Nanobody mutants against UPF0235 protein GX298_08445

Target, UPF0235 protein GX298_08445 from Planctomycetota: MSKRADKTADTSEVSPVPFARFTVKVVPGSSRTQCCGVHDGMMRIRLAAPPEKGKANKALIAYLAGLLSVKKNAVRILSGQAAPIKQIVVEGLDDATVTACLDRATS

Starting nanobody (VHH), numbered sequentially along the chain: QVQLQESGGGLVQAGGSLRLSCAASGTTIDDSVMGWYRQAPGKERELVAGIYVSGGTNYADSVKGRFTISRDNAKNTVYLQMNSLKPEDTAVYYCAVHPPGADPTSGENFYWGQGTQVTVSS

Co-folded model of the target and the binder:
């Protein structure tokens, strides 16, 4: 089995500037936002947010930024803006650091 | 459409300094992640320094304390100040931009400059 070089993937072979990437599942919340544990590789987050469009995502970003001790603009929803399952990227952290922070917030 | 033009490279003696510039056109860079990469002959291209939208920075261990990345959003330009240069820093230096909305953890949708040569003589 020979390895293929793909000229269109040249940039994919270079390490990007470091980001953490993880998946959350947003569950309709009660009076407070909380991490509820990992299931199927996704952190479940019960989100206490107004029902208005866009406010739930803003609340999620603010919660994660506070939890991870980063600025709000360091947290971005990569995909799933309108879905309960969302991919999150965070500037300047690695995946292990994020996992540890989220686990602590659960207990 | 998006173009990055590096400048400021050249020949310098060990211990010297250079400042690289990367002027962007075809887009604004203020909401993008920017990086400097380098590639020595026969080696893979490696990240040297990155600057995030938040203003945070990241440096390769080999350049920490000697190199500083910065940006000037009004000039749509990113810089790499390189101090205490060593022969091991000899490489072609490339600027790269990762615009907003793309997956920054993959190598897709990076825009690259053509590179500027830095040669450090002993």
């Amino acid at each position: 089995m020979s390895k293929r070089a793909d000229k269109t993937a040249d940039t994919s072979e270079v390490s990007p500037v470091p980001f953490a990437r993880f998946t959350v599942k947003v569950v309709p919340g009660s009076s407070r936002t909380q991490c509820c544990g990992v299931h199927d590789g996704m952190m479940r987050i019960r989100l206490a947010a107004p029902p208005e469009k866009g406010k739930a995502n803003k609340a999620l970003i603010a919660y994660l930024a506070g939890l991870l001790s980063v600025k709000k603009n360091a947290v971005r929803i990569l995909s799933g803006q309108a879905a309960p399952i969302k991919q999150i990227v965070v500037e300047g952290l690695d995946d292990a650091t994020v996992t540890a922070c989220l686990d602590r917030a659960t207990s | 459409q998006v173009q990055l033009q590096e400048s400021g490279g050249g020949l310098v003696q060990a211990g010297g300094s250079l400042r690289l510039s990367c002027a962007a056109s075809g887009t604004t860079i203020d909401d993008s992640v920017m990086g400097w990469y380098r590639q020595a002959p026969g080696k893979e291209r490696e990240l040297v320094a990155g600057i995030y939208v938040s203003g945070g920075t990241n440096y390769a261990d080999s350049v920490k304390g000697r190199f500083t990345i910065s940006r000037d959003n009004a000039k749509n330009t990113v810089y790499l100040q390189m101090n205490s240069l060593k022969p091991e820093d000899t490489a072609v230096y490339y600027c790269a931009v990762h615009p907003p909305g793309a997956d920054p953890t993959s190598g897709e949708n990076f825009y690259w400059g053509q590179g500027t040569q830095v040669t450090v003589s002993s």

All structures and binding outcomes here are computational predictions, and none comes from an assay.

1. The first template, or best design so far, is the starting nanobody. This mutant changes its Val33 to Tyr and Ser54 to Leu. Val33, in CDR1, rests against target Val17 and Phe19, while Ser54, in CDR2, touches target Ala74 and hydrogen bonds to Glu91 through backbone and side chain. Predicted binding goes down sharply. No reliable complex emerges, and either larger side chain could be responsible.

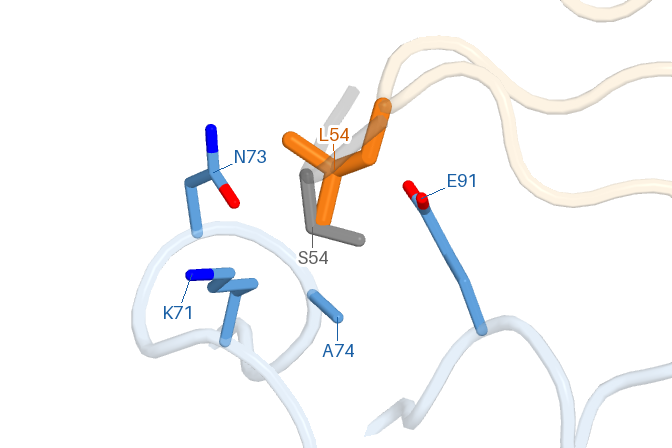
Ser54 to Leu near target Lys71, Asn73, Ala74 and Glu91, with the old side chain gray, the new one orange and target residues blue. Here and below, any dashes link polar atoms that lie close in one sampled model; a bond that most other predictions lack is treated as absent in the text.

2. Binder Gly107, in CDR3, grazes target Thr11 and Ser12 and is changed to Ser. The mutant's predicted affinity is higher than the template's. Serine adds only a faint contact with target Val14, and the backbone hydrogen bond from binder Ala102 to target Arg76 is lost, so the contacts do not explain the gain. This mutant becomes the template.

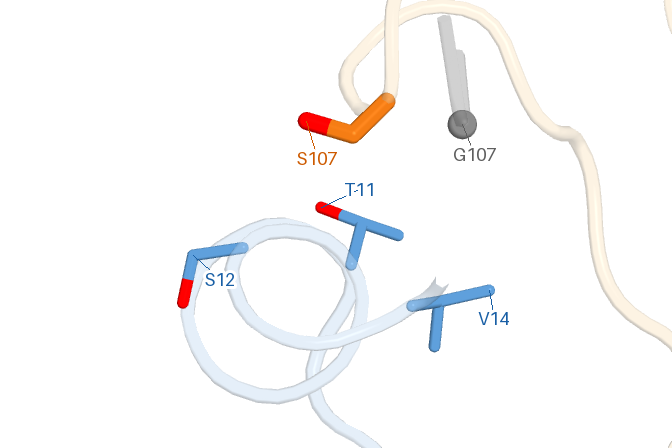
Gly107 to Ser beside target Thr11, Ser12 and Val14.

3. Binder Ser54 is changed to Gln. In this template the serine touches target Asn73 and Ala74, and hydrogen bonds to Glu91 and, through its backbone, to Lys71. Against the template, the mutant likely loses on binding by a wide margin. The model cannot place it with confidence. Glutamine can hydrogen bond too, but is probably too long for this spot.

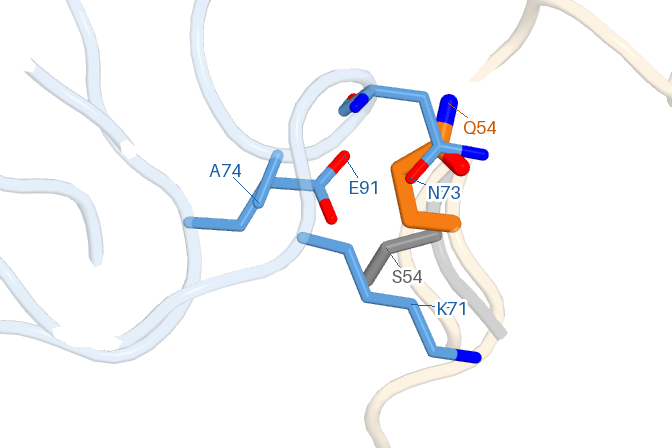
Ser54 to Gln, overlaid on the template's pose, with target Lys71, Asn73, Ala74 and Glu91.

4. Binder Tyr52, in CDR2, is changed to Trp. The tyrosine lies against target Val17, Pro18, Phe19, Glu91 and Gly92, and hydrogen bonds to the backbones of Pro18 and Gly92. Modelled binding drops steeply, leaving no dependable arrangement of the two proteins. The bulkier indole presumably cannot reproduce the fit of the ring and its hydroxyl.

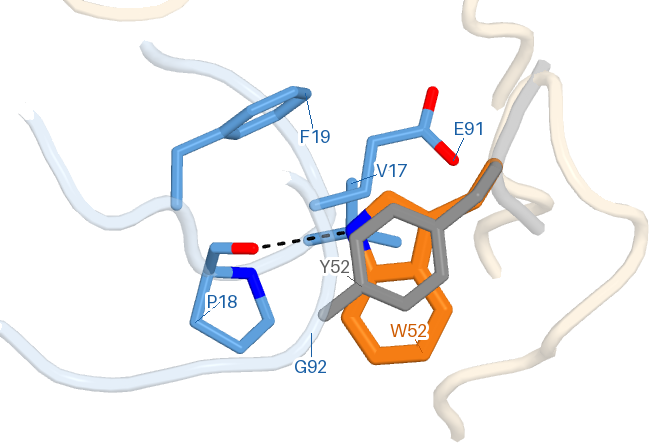
Tyr52 to Trp among target Val17, Pro18, Phe19, Glu91 and Gly92.

5. Binder Tyr52 to Phe keeps the ring and removes the hydroxyl that bonds to the target backbone at Pro18 and Gly92. Expected affinity is far lower than the template's, and the docking is uncertain. Since only the hydroxyl differs, its hydrogen bonds probably help anchor the nanobody.

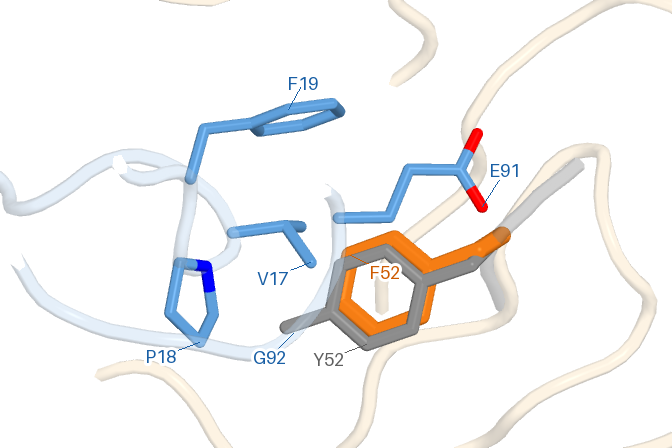
Tyr52 to Phe among target Val17, Pro18, Phe19, Glu91 and Gly92.

6. Binder Asn58, in CDR2, touches target Pro18 and is changed to Tyr. The mutant likely beats the template on binding. Tyr58 meets the same proline, and an aromatic face plausibly covers that nonpolar ring better than a small amide does. The replacement is carried forward alongside Ser107.

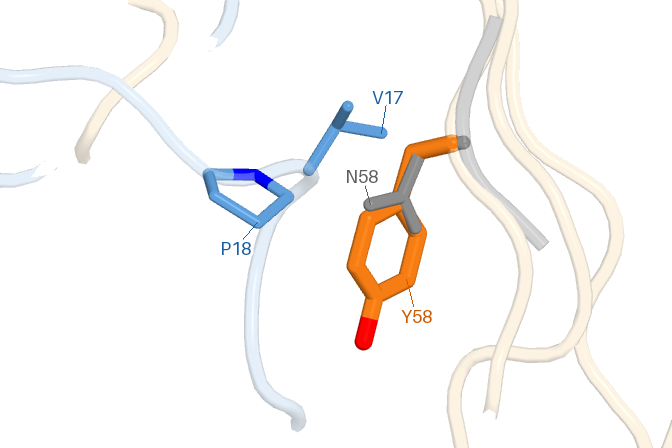
Asn58 to Tyr next to target Val17 and Pro18.

7. This mutant combines binder Tyr52 to Arg with Tyr111 to His. Tyr52 sits between target Pro18 and Gly92, while Tyr111, in CDR3, contacts target Lys3 and Ala5. Predicted binding falls a long way, with no trustworthy complex. The replacements are not separated, but the earlier results at position 52 make the arginine the stronger suspect.

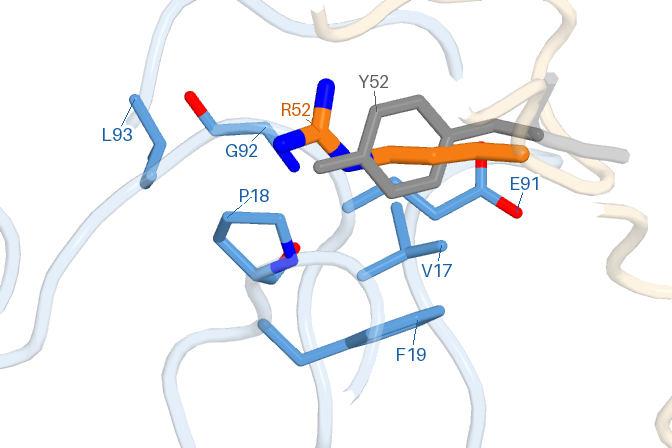
Tyr52 to Arg, overlaid on the template's pose, with target Val17, Pro18, Phe19, Glu91, Gly92 and Leu93.

8. Binder Tyr52 to His puts a smaller, polar ring where the tyrosine meets target Val17 to Phe19, Glu91 and Gly92. Computed affinity is much lower than the template's, and no convincing binding mode appears. Histidine is probably too short to reach the same backbone partners.

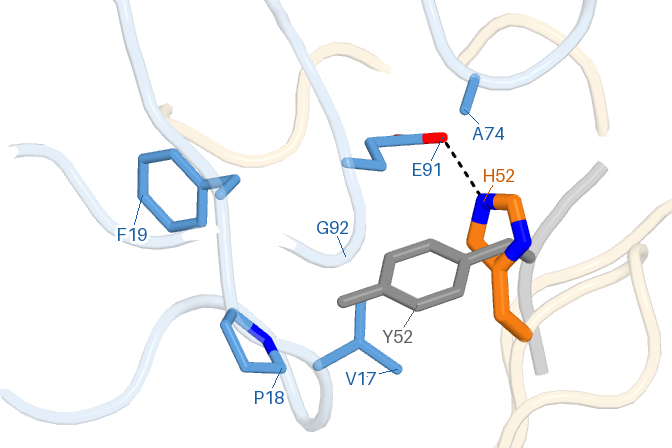
Tyr52 to His with target Val17, Pro18, Phe19, Ala74, Glu91 and Gly92.

9. Binder Ser54, which touches target Asn73 and Ala74 and bonds to Glu91, is changed to Asp. The mutant likely loses heavily to the template on binding. Its position on the target is unresolved. A carboxylate would be expected to repel Glu91, to which the serine hydroxyl can donate a hydrogen bond.

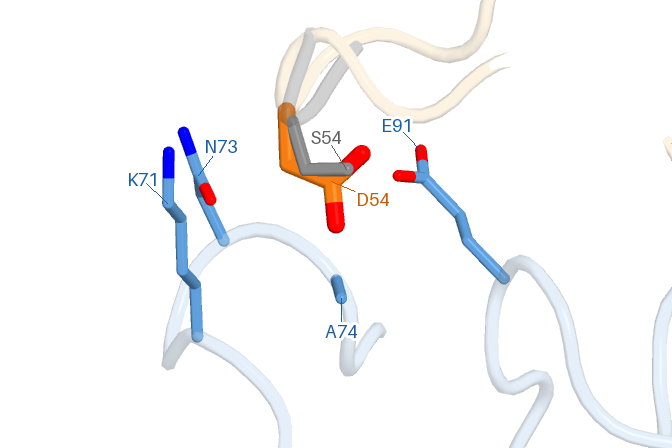
Ser54 to Asp, overlaid on the template's pose, with target Lys71, Asn73, Ala74 and Glu91.

10. Binder Thr105, in CDR3, is changed to Met. The threonine leans on target Phe19 and hydrogen bonds to Arg21. Modelled binding goes down. Methionine touches both residues but lacks the hydrogen bond, and the nonpolar contact apparently does not make up for it.

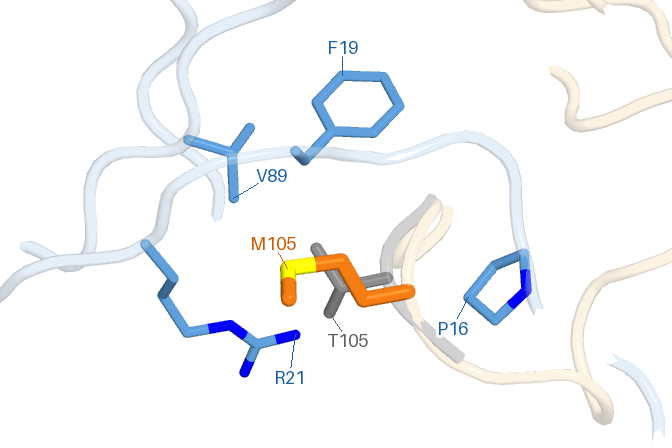
Thr105 to Met near target Pro16, Phe19, Arg21 and Val89.

11. Binder Tyr52 to Asp removes the ring that lies against target Val17, Pro18 and Phe19, along with its hydroxyl. Predicted affinity is far below the template's, and the model finds no credible fit. Aspartate probably leaves the nonpolar patch uncovered while bringing a negative charge near target Glu91.

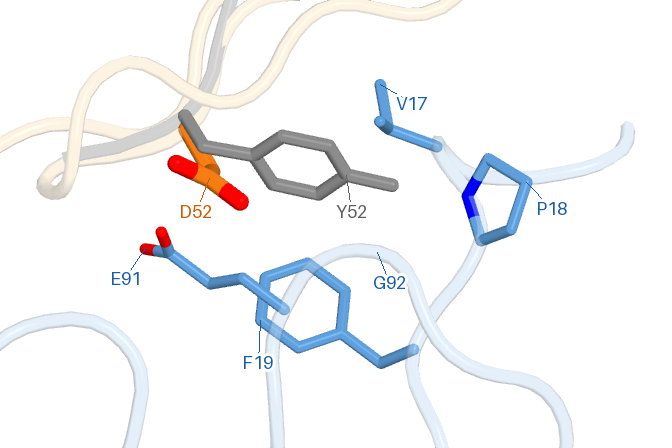
Tyr52 to Asp, overlaid on the template's pose, with target Val17, Pro18, Phe19, Glu91 and Gly92.

12. Two CDR3 replacements come together, His98 to Met and Ser107 to Ile. His98 has no consistent target contact, and Ser107 only brushes target Ser12 and Val14. Against the template, the mutant likely wins on binding. The nanobody settles differently, with Ile107 against target Val14 and Pro16 and Met98 just reaching Arg76. Binder Ala102 regains its bond to Arg76 and Pro104 meets target Val89, while the Thr105 bond to Arg21 and the Tyr111 contact with Ala5 disappear. Isoleucine plausibly suits its nonpolar neighbors, though neither replacement can be credited alone. Both enter the template.

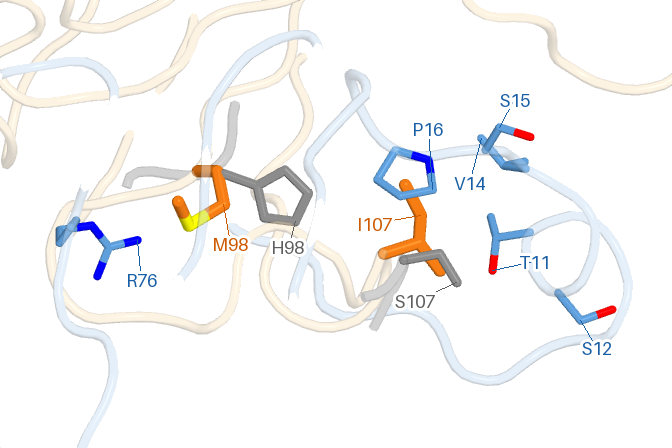
Ser107 to Ile and His98 to Met, with target Thr11, Ser12, Val14, Ser15, Pro16 and Arg76.

13. Binder Tyr111, now touching only target Lys3, is changed to Gln. Predicted binding stays put. Glutamine holds no lasting contact, while binder Phe110 picks up target Val17. The Lys3 contact seems to contribute little, and the template keeps its tyrosine.

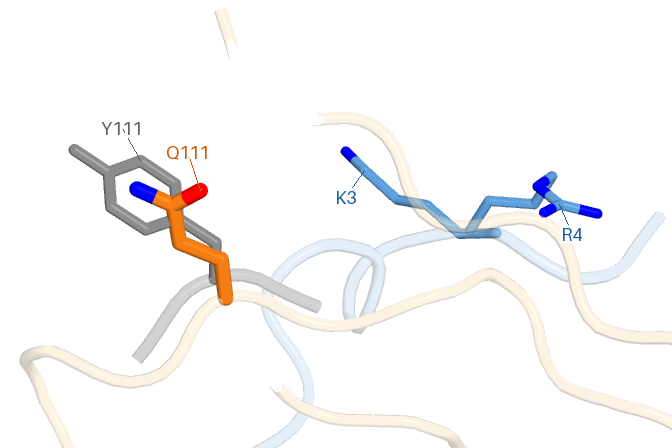
Tyr111 to Gln near target Lys3 and Arg4.

14. Binder Tyr52 to Asp is paired with Gly101 to Leu. Tyr52 still bridges the target backbone at Pro18 and Gly92, and Gly101, in CDR3, lightly contacts target Arg76 and Leu78. Expected affinity is much lower than the template's, with no well-defined complex. Asp52 alone had a similar effect earlier, so this says little about Leu101.

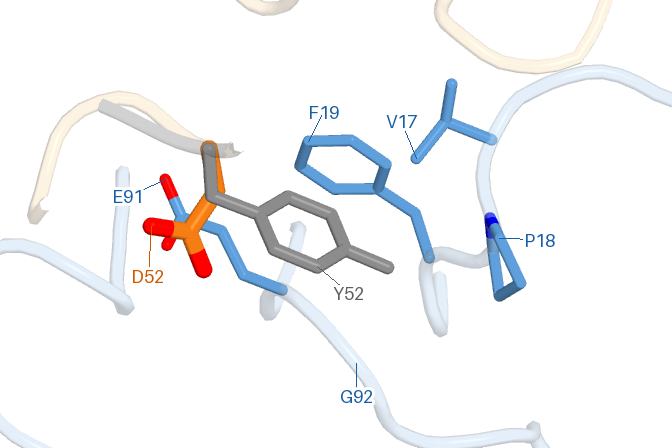
Tyr52 to Asp, overlaid on the template's pose, with target Val17, Pro18, Phe19, Glu91 and Gly92.

15. Binder Tyr52 to Phe is made on the current template, again removing the hydroxyl bonded to target Pro18 and Gly92. The mutant likely loses on binding, though by less than mutant 5 did. This time the ring keeps all its neighbors, and binder Ile107, Phe110 and Gln114 gain contacts with target Thr11, Val17 and Lys3, respectively. The replacements adopted since may hold the complex together, but the missing hydrogen bonds still appear costly.

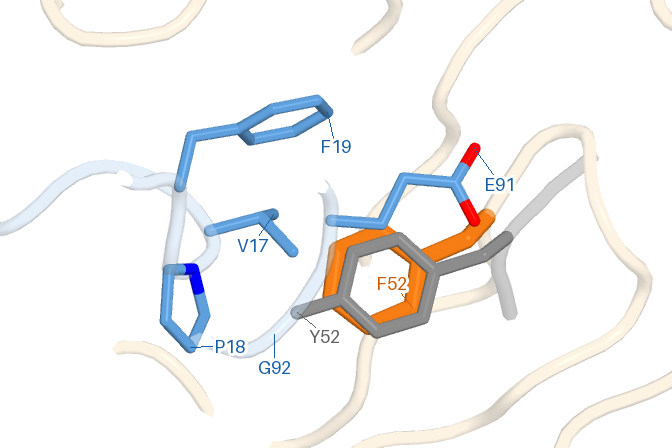
Tyr52 to Phe among target Val17, Pro18, Phe19, Glu91 and Gly92.

16. Binder Ser54, beside target Asn73 and Ala74 and bonded to Glu91, is changed to His. Computed binding goes down sharply. The nanobody moves, and His54 touches only Asn73, with both bonds to Glu91 gone. As with the other replacements here, the side chain may simply be too large.

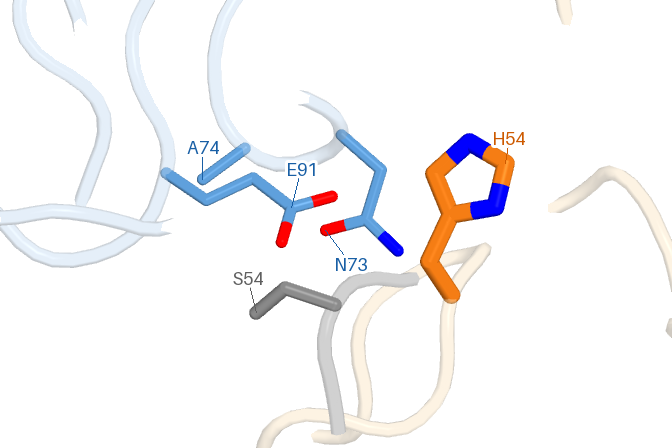
Ser54 to His near target Asn73, Ala74 and Glu91.

17. In CDR3, Asp103 is changed to Glu and Pro104 to Met. Asp103 forms a salt bridge with target Arg21 and touches Leu78, while Pro104 sits against target Phe19 and Val89. Predicted affinity is far lower than the template's. In a rearranged complex, Glu103 touches Phe19 and pairs with target Arg76 instead, and Met104 only skims target Pro16 and Phe19. Binder Ala102 loses its bond to Arg76, and framework Arg45 reaches target Val14. The longer acid, the loss of proline's rigidity, or both may disturb the loop.

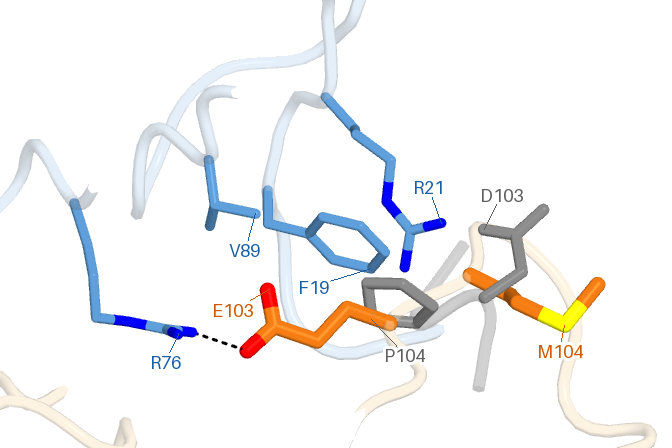
Asp103 to Glu and Pro104 to Met, with the old binder overlaid on the new pose beside target Phe19, Arg21, Arg76 and Val89.

18. Binder Tyr111, in contact with target Lys3, is changed to Leu. The mutant likely ties with the template on binding. Leucine touches target Ala5 and Lys7, binder Ile107 and Phe110 add target Thr11 and Val17, and binder Trp112 forms a backbone hydrogen bond with target Asp6. These contacts bring no clear benefit, perhaps because the target's N-terminal stretch is flexible. The template is unchanged.

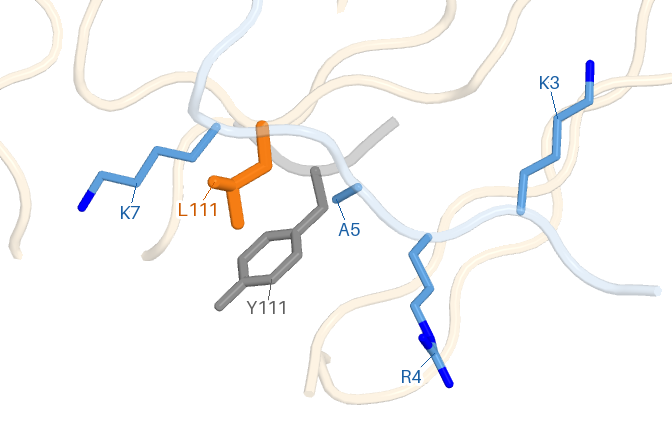
Tyr111 to Leu near target Lys3, Arg4, Ala5 and Lys7.

The best design overall is mutant 12, which differs from the start by Asn58 to Tyr, His98 to Met and Gly107 to Ile. Its modelled interface is confident, and its predicted binding is far better than the starting nanobody's.

Final sequence: QVQLQESGGGLVQAGGSLRLSCAASGTTIDDSVMGWYRQAPGKERELVAGIYVSGGTYYADSVKGRFTISRDNAKNTVYLQMNSLKPEDTAVYYCAVMPPGADPTSIENFYWGQGTQVTVSS

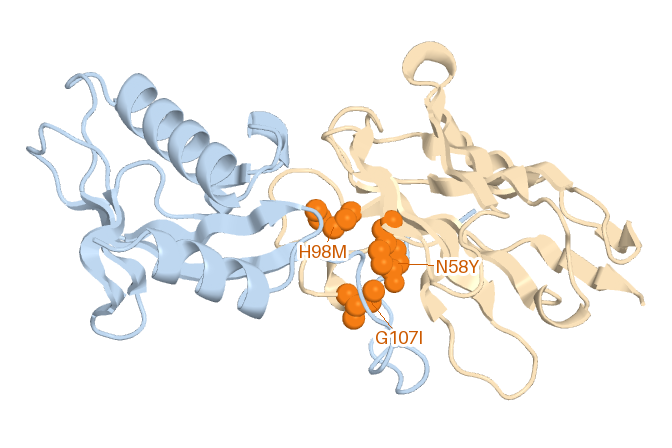
The whole final complex, with the target pale blue, the binder pale orange and the side chains that differ from the start as orange spheres.

Against this target, the predictions favor a CDR2 anchored by two residues. Position 52 needs tyrosine, with its ring against target Val17 to Phe19 and its hydroxyl bonded to the backbone at Pro18 and Gly92. Position 54 favors a small serine that, with the backbone of binder Val53, holds target Glu91.

The predictions also favor nonpolar cover for the target loop from Val14 to Pro18. Tyrosine at binder position 58 helps on its own, and Ile107 helps as part of a pair with Met98. Binder Val33, Tyr37, Leu47, Phe110 and Trp112 line the same stretch. In CDR3, the preferred arrangement keeps Asp103 paired with target Arg21 and Pro104 against Phe19 and Val89, although these two were only changed together. Position 111 tolerates Gln or Leu without gain. The changes to avoid are replacing Tyr52, putting anything larger or acidic at 54, putting Met at 105, and making the Glu103 and Met104 pair.